The target is an SH3 domain-containing protein from Planomonospora.

Target sequence: MIFKRLAGTFTAAAIASGGFVALGTAATPAHAETVCAYKVRNVPSGNYLNVRRKPKKTSKVVDQIDPRYAVLGQCKLATANWRAVQGHKTITTGYVHKRYLKKVLKITR

Starting nanobody: QLQLVESGGGLVQAGGSMRLSCAASRNIAGYTVGWHRQAPGKQRELVAKIYDGFIHYADSVKGRFTISRDNTKNTVYLQMNSLKVEDTAVYYCAAYTLNTGELYWGQGTQVTVSS

Computed backbone of the complex, before any changes:
Amino acid sequence: MIFKRLAGTFTAAAIASGGFVALGTAATPAHAETVCAYKVRNVPSGNYLNVRRKPKKTSKVVDQIDPRYAVLGQCKLATANWRAVQGHKTITTGYVHKRYLKKVLKITR
Amino acid sequence: QLQLVESGGGLVQAGGSMRLSCAASRNIAGYTVGWHRQAPGKQRELVAKIYDGFIHYADSVKGRFTISRDNTKNTVYLQMNSLKVEDTAVYYCAAYTLNTGELYWGQGTQVTVSS
């Protein structure tokens, strides 16, 4: 979903709550996390790309993406049309529609 | 448990520079590491984050702050130049993952910019 750039930062209770599910388990050594980098497409200049809590367009916006910068996300889709990504304004992981992203690099560590 | 310890905060005059360090208790190679800040009465906001070679800065600090990491020391730095009074905040280091949902916070370090 594309919206015009909102003035100021997205104010979200998810930011204050940490937004992520903490697993509560003892952390293992740093994982070799495979993620992909994406460029943003289909977002007009001056607008942000919304990141949704659930993989659907009616879901609450929990983060935003500045289209001028690369987006980190899962290399596999979360659903048929939705990708899990890290947004740019918070630490929240959420979902964007695949139509807004083009894979440019697989990051292997 | 991953532990994060910030250091390098303090008092600085406007226009000055300061470098913050975030030392991790173990290897952070698979983590996104970010600097966040919280000014009195305000929400915590992202300042800068780094994952591998991918870096993002908040618009308010772009061109003045530089994030970097030294994987041999498990440390992430925030070089802050041309400091302004509005940069006054507690600065927190966070480390988090995309795939496993891990999230760790440091205790914070105070940065105070005086006019």
């Amino acid at each position: 979903m594309i919206f015009k750039r909102l003035a100021g930062t997205f104010t979200a209770a998810a930011i204050a709550s940490g937004g992520f599910v903490a697993l509560g388990t003892a952390a293992t050594p740093a994982h070799a996390e495979t993620v992909c980098a994406y460029k943003v497409r289909n977002v007009p200049s001056g607008n942000y790309l919304n990141v949704r809590r659930k993989p659907k367009k009616t879901s609450k916006v929990v983060d935003q993406i500045d289209p001028r910068y690369a987006v980190l996300g899962q290399c596999k889709l979360a659903t048929a049309n939705w990708r899990a990504v890290q947004g740019h304004k918070t630490i929240t992981t959420g979902y964007v529609h695949k139509r807004y992203l083009k894979k440019v690099l697989k990051i292997t560590r | 448990q991953l532990q994060l310890v910030e250091s390098g905060g303090g008092l600085v005059q406007a226009g000055g520079s300061m470098r913050l360090s975030c030392a991790a208790s173990r290897n952070i190679a698979g983590y996104t590491v970010g600097w966040h800040r919280q000014a009195p009465g305000k929400q915590r906001e992202l300042v800068a984050k780094i994952y591998d070679g991918f870096i993002h800065y908040a618009d308010s600090v772009k061109g003045r702050f530089t994030i970097s990491r030294d994987n041999t020391k498990n440390t992430v730095y925030l070089q802050m130049n041309s400091l302004k009074v509005e940069d006054t905040a507690v600065y927190y280091c966070a480390a988090y993952t995309l795939n496993t949902g891990e999230l760790y916070w440091g205790q914070g370090t105070q940065v105070t910019v005086s006019s």

Every structure and outcome here is a computed estimate, and none has been measured.

Do p.Gly30Ser in the binder's CDR1 and p.Leu98Phe in its CDR3 help or harm binding? They are predicted to harm it, so the start remains the parent sequence. Gly30 only grazes the target, but Leu98 nestles among target Val35, Gly73, Gln74 and Gln86. The variant cannot be placed reliably, and neither change can be blamed alone.

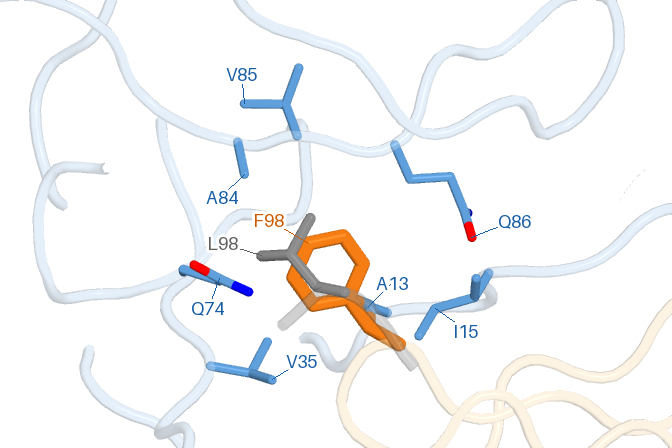
Here p.Leu98Phe is shown with the old side chain gray, the new orange, and target residues including Val35, Gln74 and Gln86 blue. Only one of the repeated predictions is pictured each time, with dashes for its possible hydrogen bonds; a bond that most other predictions lack is treated as absent in the text.

Will p.Tyr51Phe in CDR2 let the binder engage the target more strongly? Yes, far more strongly in the prediction, and this becomes the parent sequence. The ring keeps target Val35, Leu72 and Ile107 and, as the pose shifts, also reaches Glu33 and Arg109. Removing the hydroxyl probably avoids the cost of burying a polar group against a greasy patch.

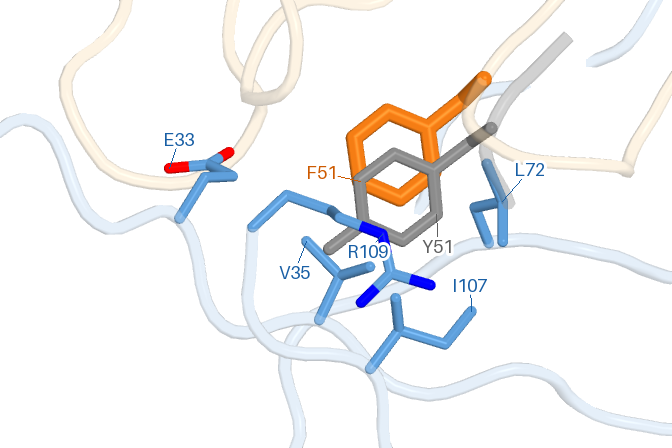
The change p.Tyr51Phe beside target Val35, Leu72 and Ile107.

Is the version with p.Tyr31Lys in CDR1 and p.Leu98Trp a better binder than the parent sequence? Yes, it is predicted to be better, and both changes are kept. Tyr31 rests on target His31, whereas Lys31 merely brushes Glu33. In a shifted pose, Trp98 adds target Leu72 and Thr93, and its backbone hydrogen bond moves from Glu33 to Gln74. Either change could be responsible.

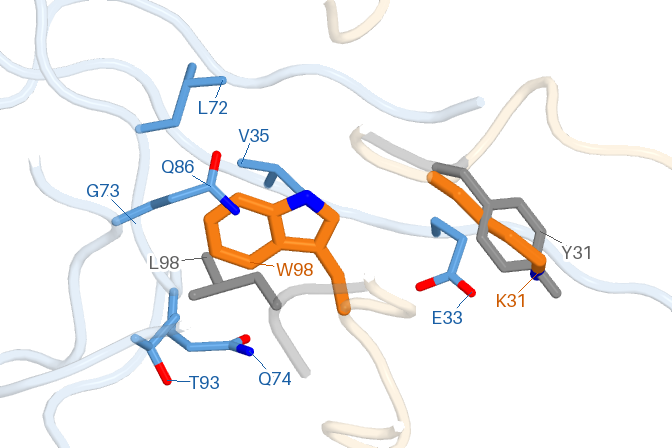
The changes p.Leu98Trp and p.Tyr31Lys with target Glu33, Leu72 and Gln74.

Do p.Thr97Ile and p.Trp98Asn in CDR3 help or harm? They greatly harm predicted binding. Thr97 hardly meets target Glu33, but Trp98 covers target Val35 and Leu72, a job that small, polar asparagine may do poorly. No dependable pose emerges to check this.

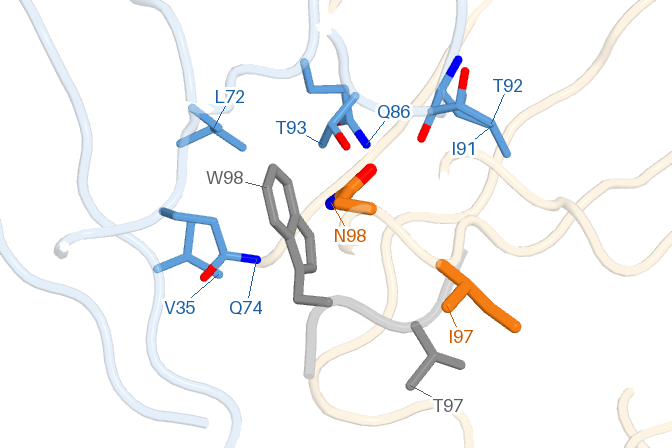
The changes p.Trp98Asn and p.Thr97Ile, overlaid on the parent pose near target Val35, Leu72 and Gln86.

Will p.Thr97Asn and p.Trp98Ile make the binder engage more strongly? Yes, as modelled, and both enter the parent sequence. Asn97 now hydrogen-bonds to target Glu33, while Ile98 retains target Val35, Gly73, Gln86 and the bond to Gln74. Nearby, binder Tyr96 gains a hydrogen bond to target Thr93, and binder Asn99 to Thr34 and Gln74. Together the changes may seat the loop more snugly.

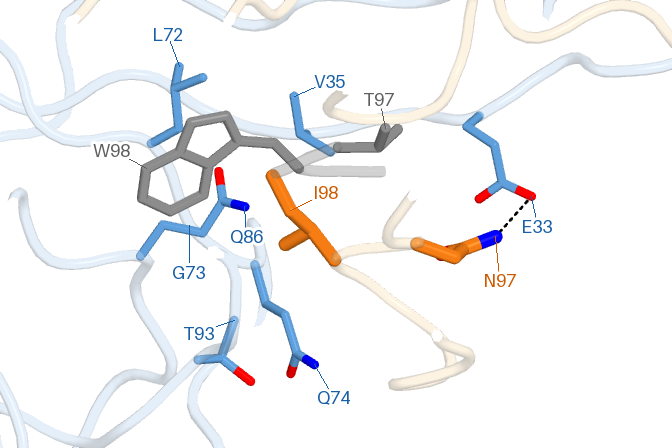
The changes p.Trp98Ile and p.Thr97Asn with target Glu33, Val35 and Gln74.

Is the p.Asn97Ser and p.Asn99Ser version a better binder? No, it is predicted to be on par, and the parent sequence stays. Both CDR3 serines still hydrogen-bond to target Glu33. Position 99 loses its bonds to target Thr34 and Gln74, but a new salt bridge from binder Lys31 to Glu33 may compensate.

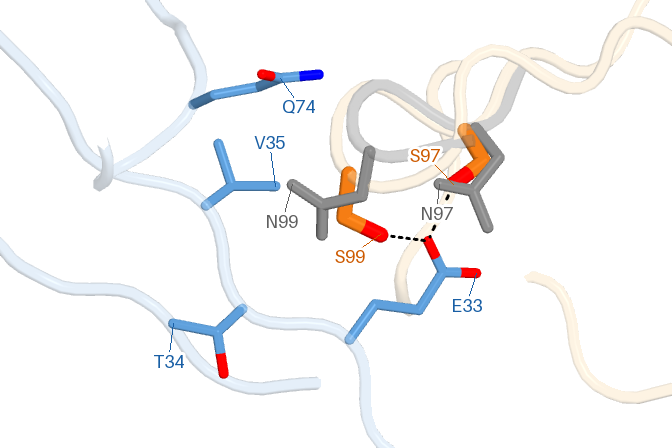
The changes p.Asn99Ser and p.Asn97Ser with target Glu33, Thr34 and Gln74.

Do p.Phe51Tyr and, in CDR3, p.Leu103Val help or harm? They harm modelled binding. Tyr51 returns a hydroxyl to the same hydrophobic patch, and the shorter Val103 loses a faint touch on target Ile91 and Thr92. Binder Lys49 also loses its hydrogen bond to target Thr90.

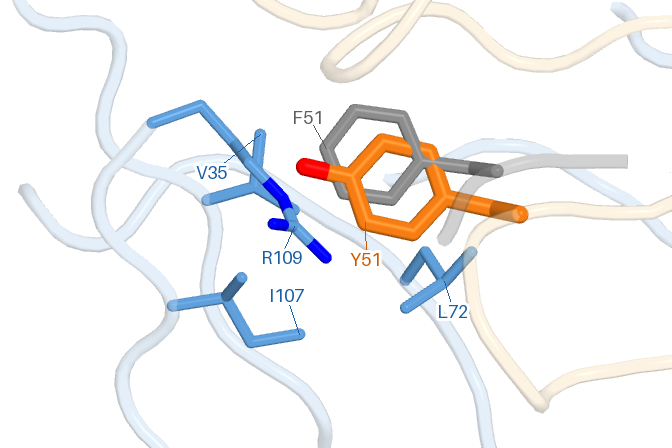
The change p.Phe51Tyr beside target Val35, Leu72 and Ile107.

Will p.Lys49Gly and p.Phe54Tyr in CDR2 strengthen engagement? No, it is predicted to be far weaker, with no trustworthy pose. Glycine cannot replace the hydrogen bonds from Lys49 to the target backbone at Gly87 and Thr90. Phe54 lies against target Ala37, Ala70, Leu72 and Ile107, where a hydroxyl may be unwelcome.

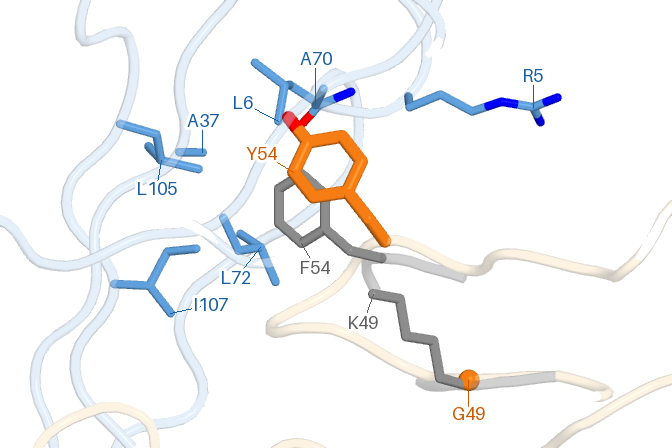
The changes p.Phe54Tyr and p.Lys49Gly, overlaid on the parent pose near target Ala37, Ala70 and Leu72.

Is the p.Phe51Gly and p.Asp52Gly version a better binder? No, it is computed to be much poorer, and its placement is uncertain. CDR2 gives up both the Phe51 ring and the salt bridge from Asp52 to target Arg109. Adjacent glycines may also loosen the loop.

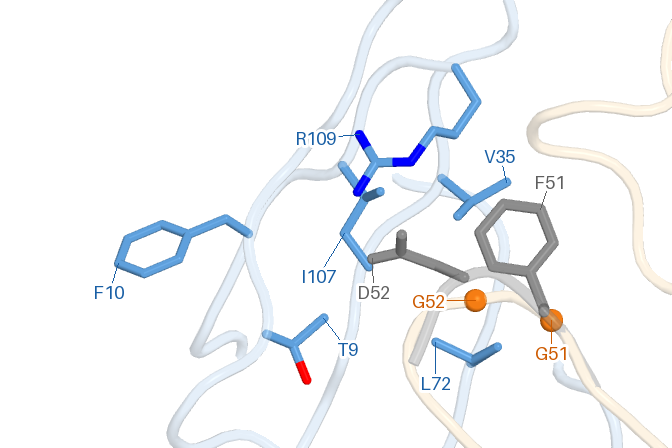
The changes p.Phe51Gly and p.Asp52Gly, overlaid on the parent pose near target Leu72, Ile107 and Arg109.

Do p.Asp52Leu and p.Asn99Gly help or harm? They do severe harm in the prediction, and the binder sits differently. Leu52 meets target Leu72 instead of pairing with Arg109, while Gly99 only skims the target where asparagine makes hydrogen bonds. The new greasy contact apparently cannot repay these polar losses.

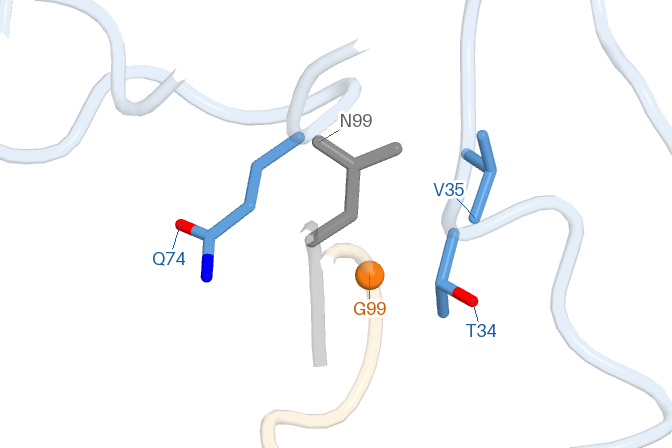
The change p.Asn99Gly near target Thr34, Val35 and Gln74, with the parent overlaid on the new pose.

Will p.Phe51Tyr with p.Asn99Leu tighten the binder's hold? No, the expected hold is much weaker. Tyr51 keeps its hydrophobic neighbours, and Leu99 leans on target Glu33, Thr34 and Val35 without hydrogen-bonding. The pose shifts, and binder Asn97 also loses its bond to Glu33. The hydroxyl and the lost bonds may both contribute.

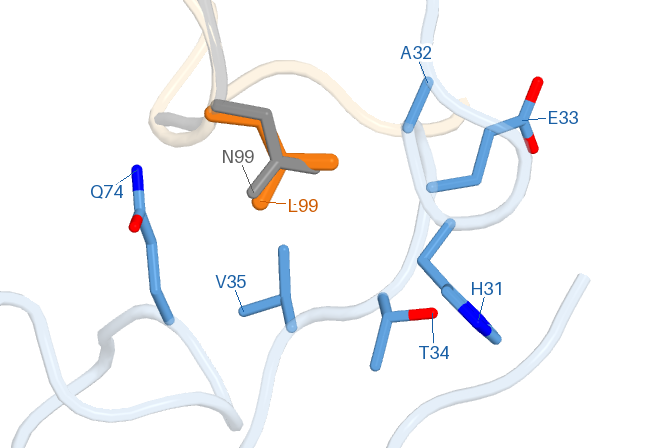
The change p.Asn99Leu near target Glu33, Thr34 and Val35, with the parent overlaid on the new pose.

Is the version with p.Gly53Tyr in CDR2 and p.Asn99Tyr a better binder? No, it is predicted to be far poorer and finds no convincing pose. Gly53 has no lasting target contact, though it may help its loop turn. At 99, a bulky ring may not fit where asparagine bonds to target Glu33, Thr34 and Gln74.

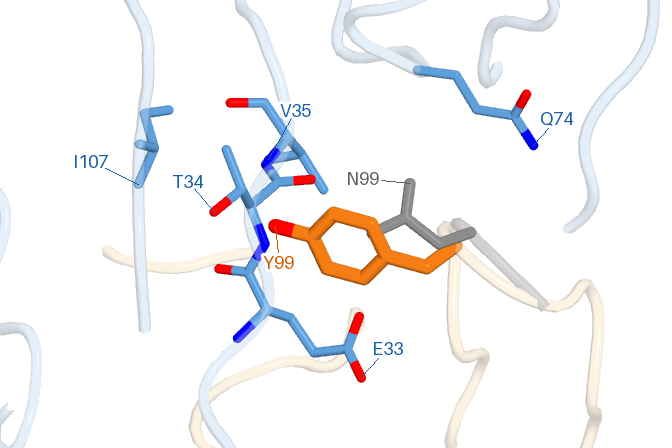
The change p.Asn99Tyr, overlaid on the parent pose near target Glu33, Thr34 and Gln74.

Do p.Thr32Tyr in CDR1 and p.Asn99Lys help or harm? They sharply harm computed binding, leaving the pose unresolved. Thr32 hydrogen-bonds to target Gln86 and touches Ile91, a space tyrosine may overfill. Lys99 could in principle pair with target Glu33, but is unlikely to reproduce asparagine's close bonding.

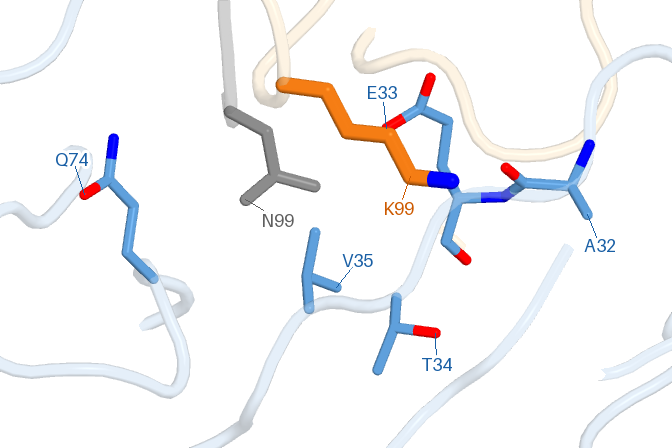
The change p.Asn99Lys, overlaid on the parent pose near target Glu33, Thr34 and Gln74.

Will p.Asn27Leu in CDR1 and p.Leu103Val let the binder engage more strongly? No, far less strongly by prediction. Position 27 has no stable target contact either way, and Val103 again falls short of the target. Binder His36, Lys49 and Tyr96 lose contacts along target Thr90 to Thr92, but others form, so the contacts leave this trial's large drop unexplained.

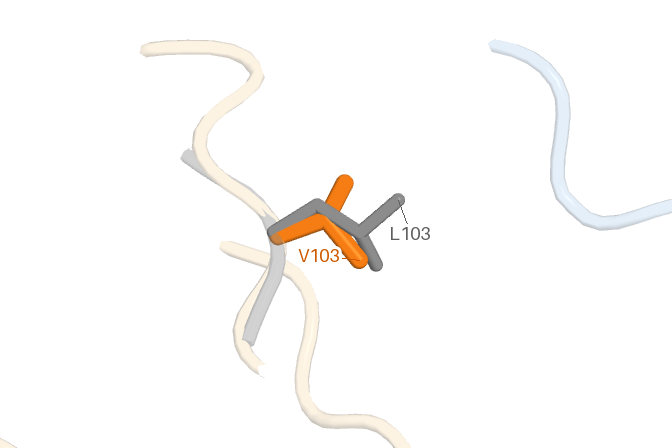
The change p.Leu103Val, with the parent overlaid on the new pose and no target residue near enough to draw.

Is the version with p.Phe51Val and, in CDR3, p.Ala94Phe a better binder? No, it is modelled as much poorer, without a reliable pose. Valine probably covers less of target Val35, Leu72 and Ile107, while phenylalanine may crowd the spot where Ala94 just reaches target Ile91.

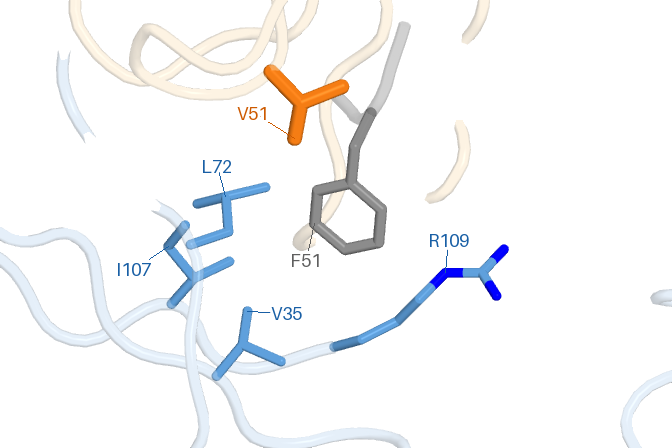
The change p.Phe51Val beside target Val35, Leu72 and Ile107.

Does p.Ala94Tyr alone help or harm? It harms predicted binding. The ring does settle against target Ile91, but binder Thr32 loses its contact there, and framework Leu46 loses target Thr90. This trial suggests that added bulk can displace useful neighbours.

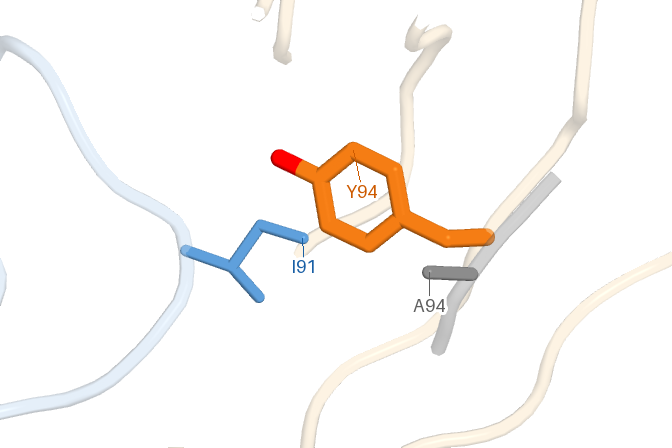
The change p.Ala94Tyr beside target Ile91.

Will p.Phe51Tyr and, in CDR3, p.Tyr96Trp strengthen engagement? No, it is expected to weaken greatly. Trp96 still lies along target Ile91 to Thr93 and adds Gln86, but loses tyrosine's hydrogen bonds to Thr93. Tyr51 keeps its contacts yet is already disfavored alone, so tryptophan's share is uncertain.

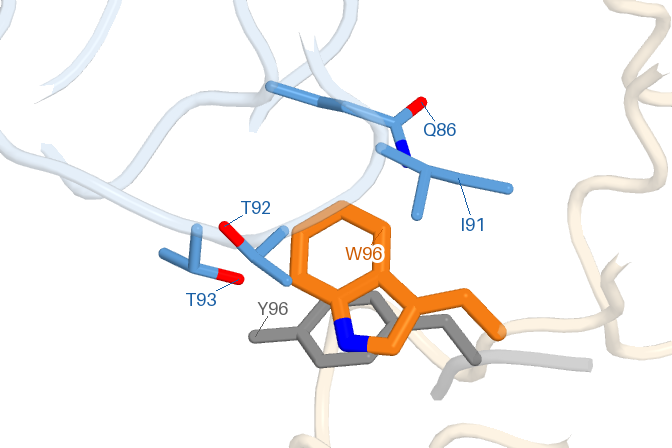
The change p.Tyr96Trp with target Gln86, Ile91, Thr92 and Thr93.

Is the p.Asp52Gly and p.Ile98Phe version a better binder than the parent sequence? No, it is predicted to be far poorer, and where it sits is unclear. Gly52 cannot form the salt bridge to target Arg109, and Phe98 may fit awkwardly against target Val35 and Gly73. Size alone is an unlikely reason, since tryptophan is accommodated there.

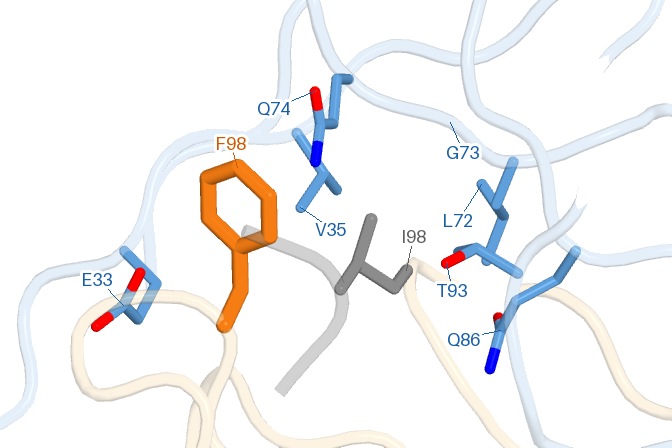
The change p.Ile98Phe, overlaid on the parent pose near target Val35, Gly73 and Gln86.

The best design comes from the fifth trial and carries p.Tyr31Lys, p.Tyr51Phe, p.Thr97Asn and p.Leu98Ile. It is predicted to bind far better than the start, with a confidently modelled interface.

Final sequence: QLQLVESGGGLVQAGGSMRLSCAASRNIAGKTVGWHRQAPGKQRELVAKIFDGFIHYADSVKGRFTISRDNTKNTVYLQMNSLKVEDTAVYYCAAYNINTGELYWGQGTQVTVSS

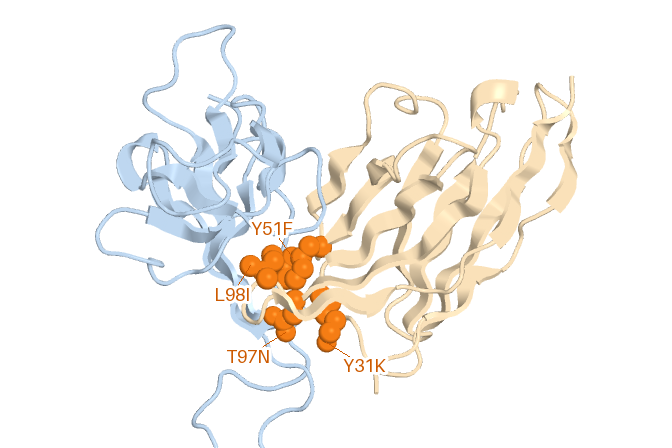
The whole final complex, with the target pale blue, the binder pale orange and the changed side chains as orange spheres.

What, then, does this target want? The predictions favor phenylalanine at binder position 51, against target Val35, Leu72 and Ile107, the only gain traced to a single change. Around it, they favor keeping binder Phe54 on the hydrophobic surface, acidic Asp52 opposite target Arg109, Lys49 at the target backbone and compact Thr32 by target Gln86.

In CDR3, they favor Tyr96 bonding to target Thr93, hydrophobic isoleucine or tryptophan at 98, and small hydrogen-bonding residues, asparagine or serine, at 97 and 99 facing target Glu33. They disfavor tyrosine or small residues at binder position 51, loss of the acid at 52, aromatic bulk at 94, phenylalanine or asparagine at 98, glycine or large residues at 99, and valine at 103. Most of these preferences come from paired changes, so they remain inferences.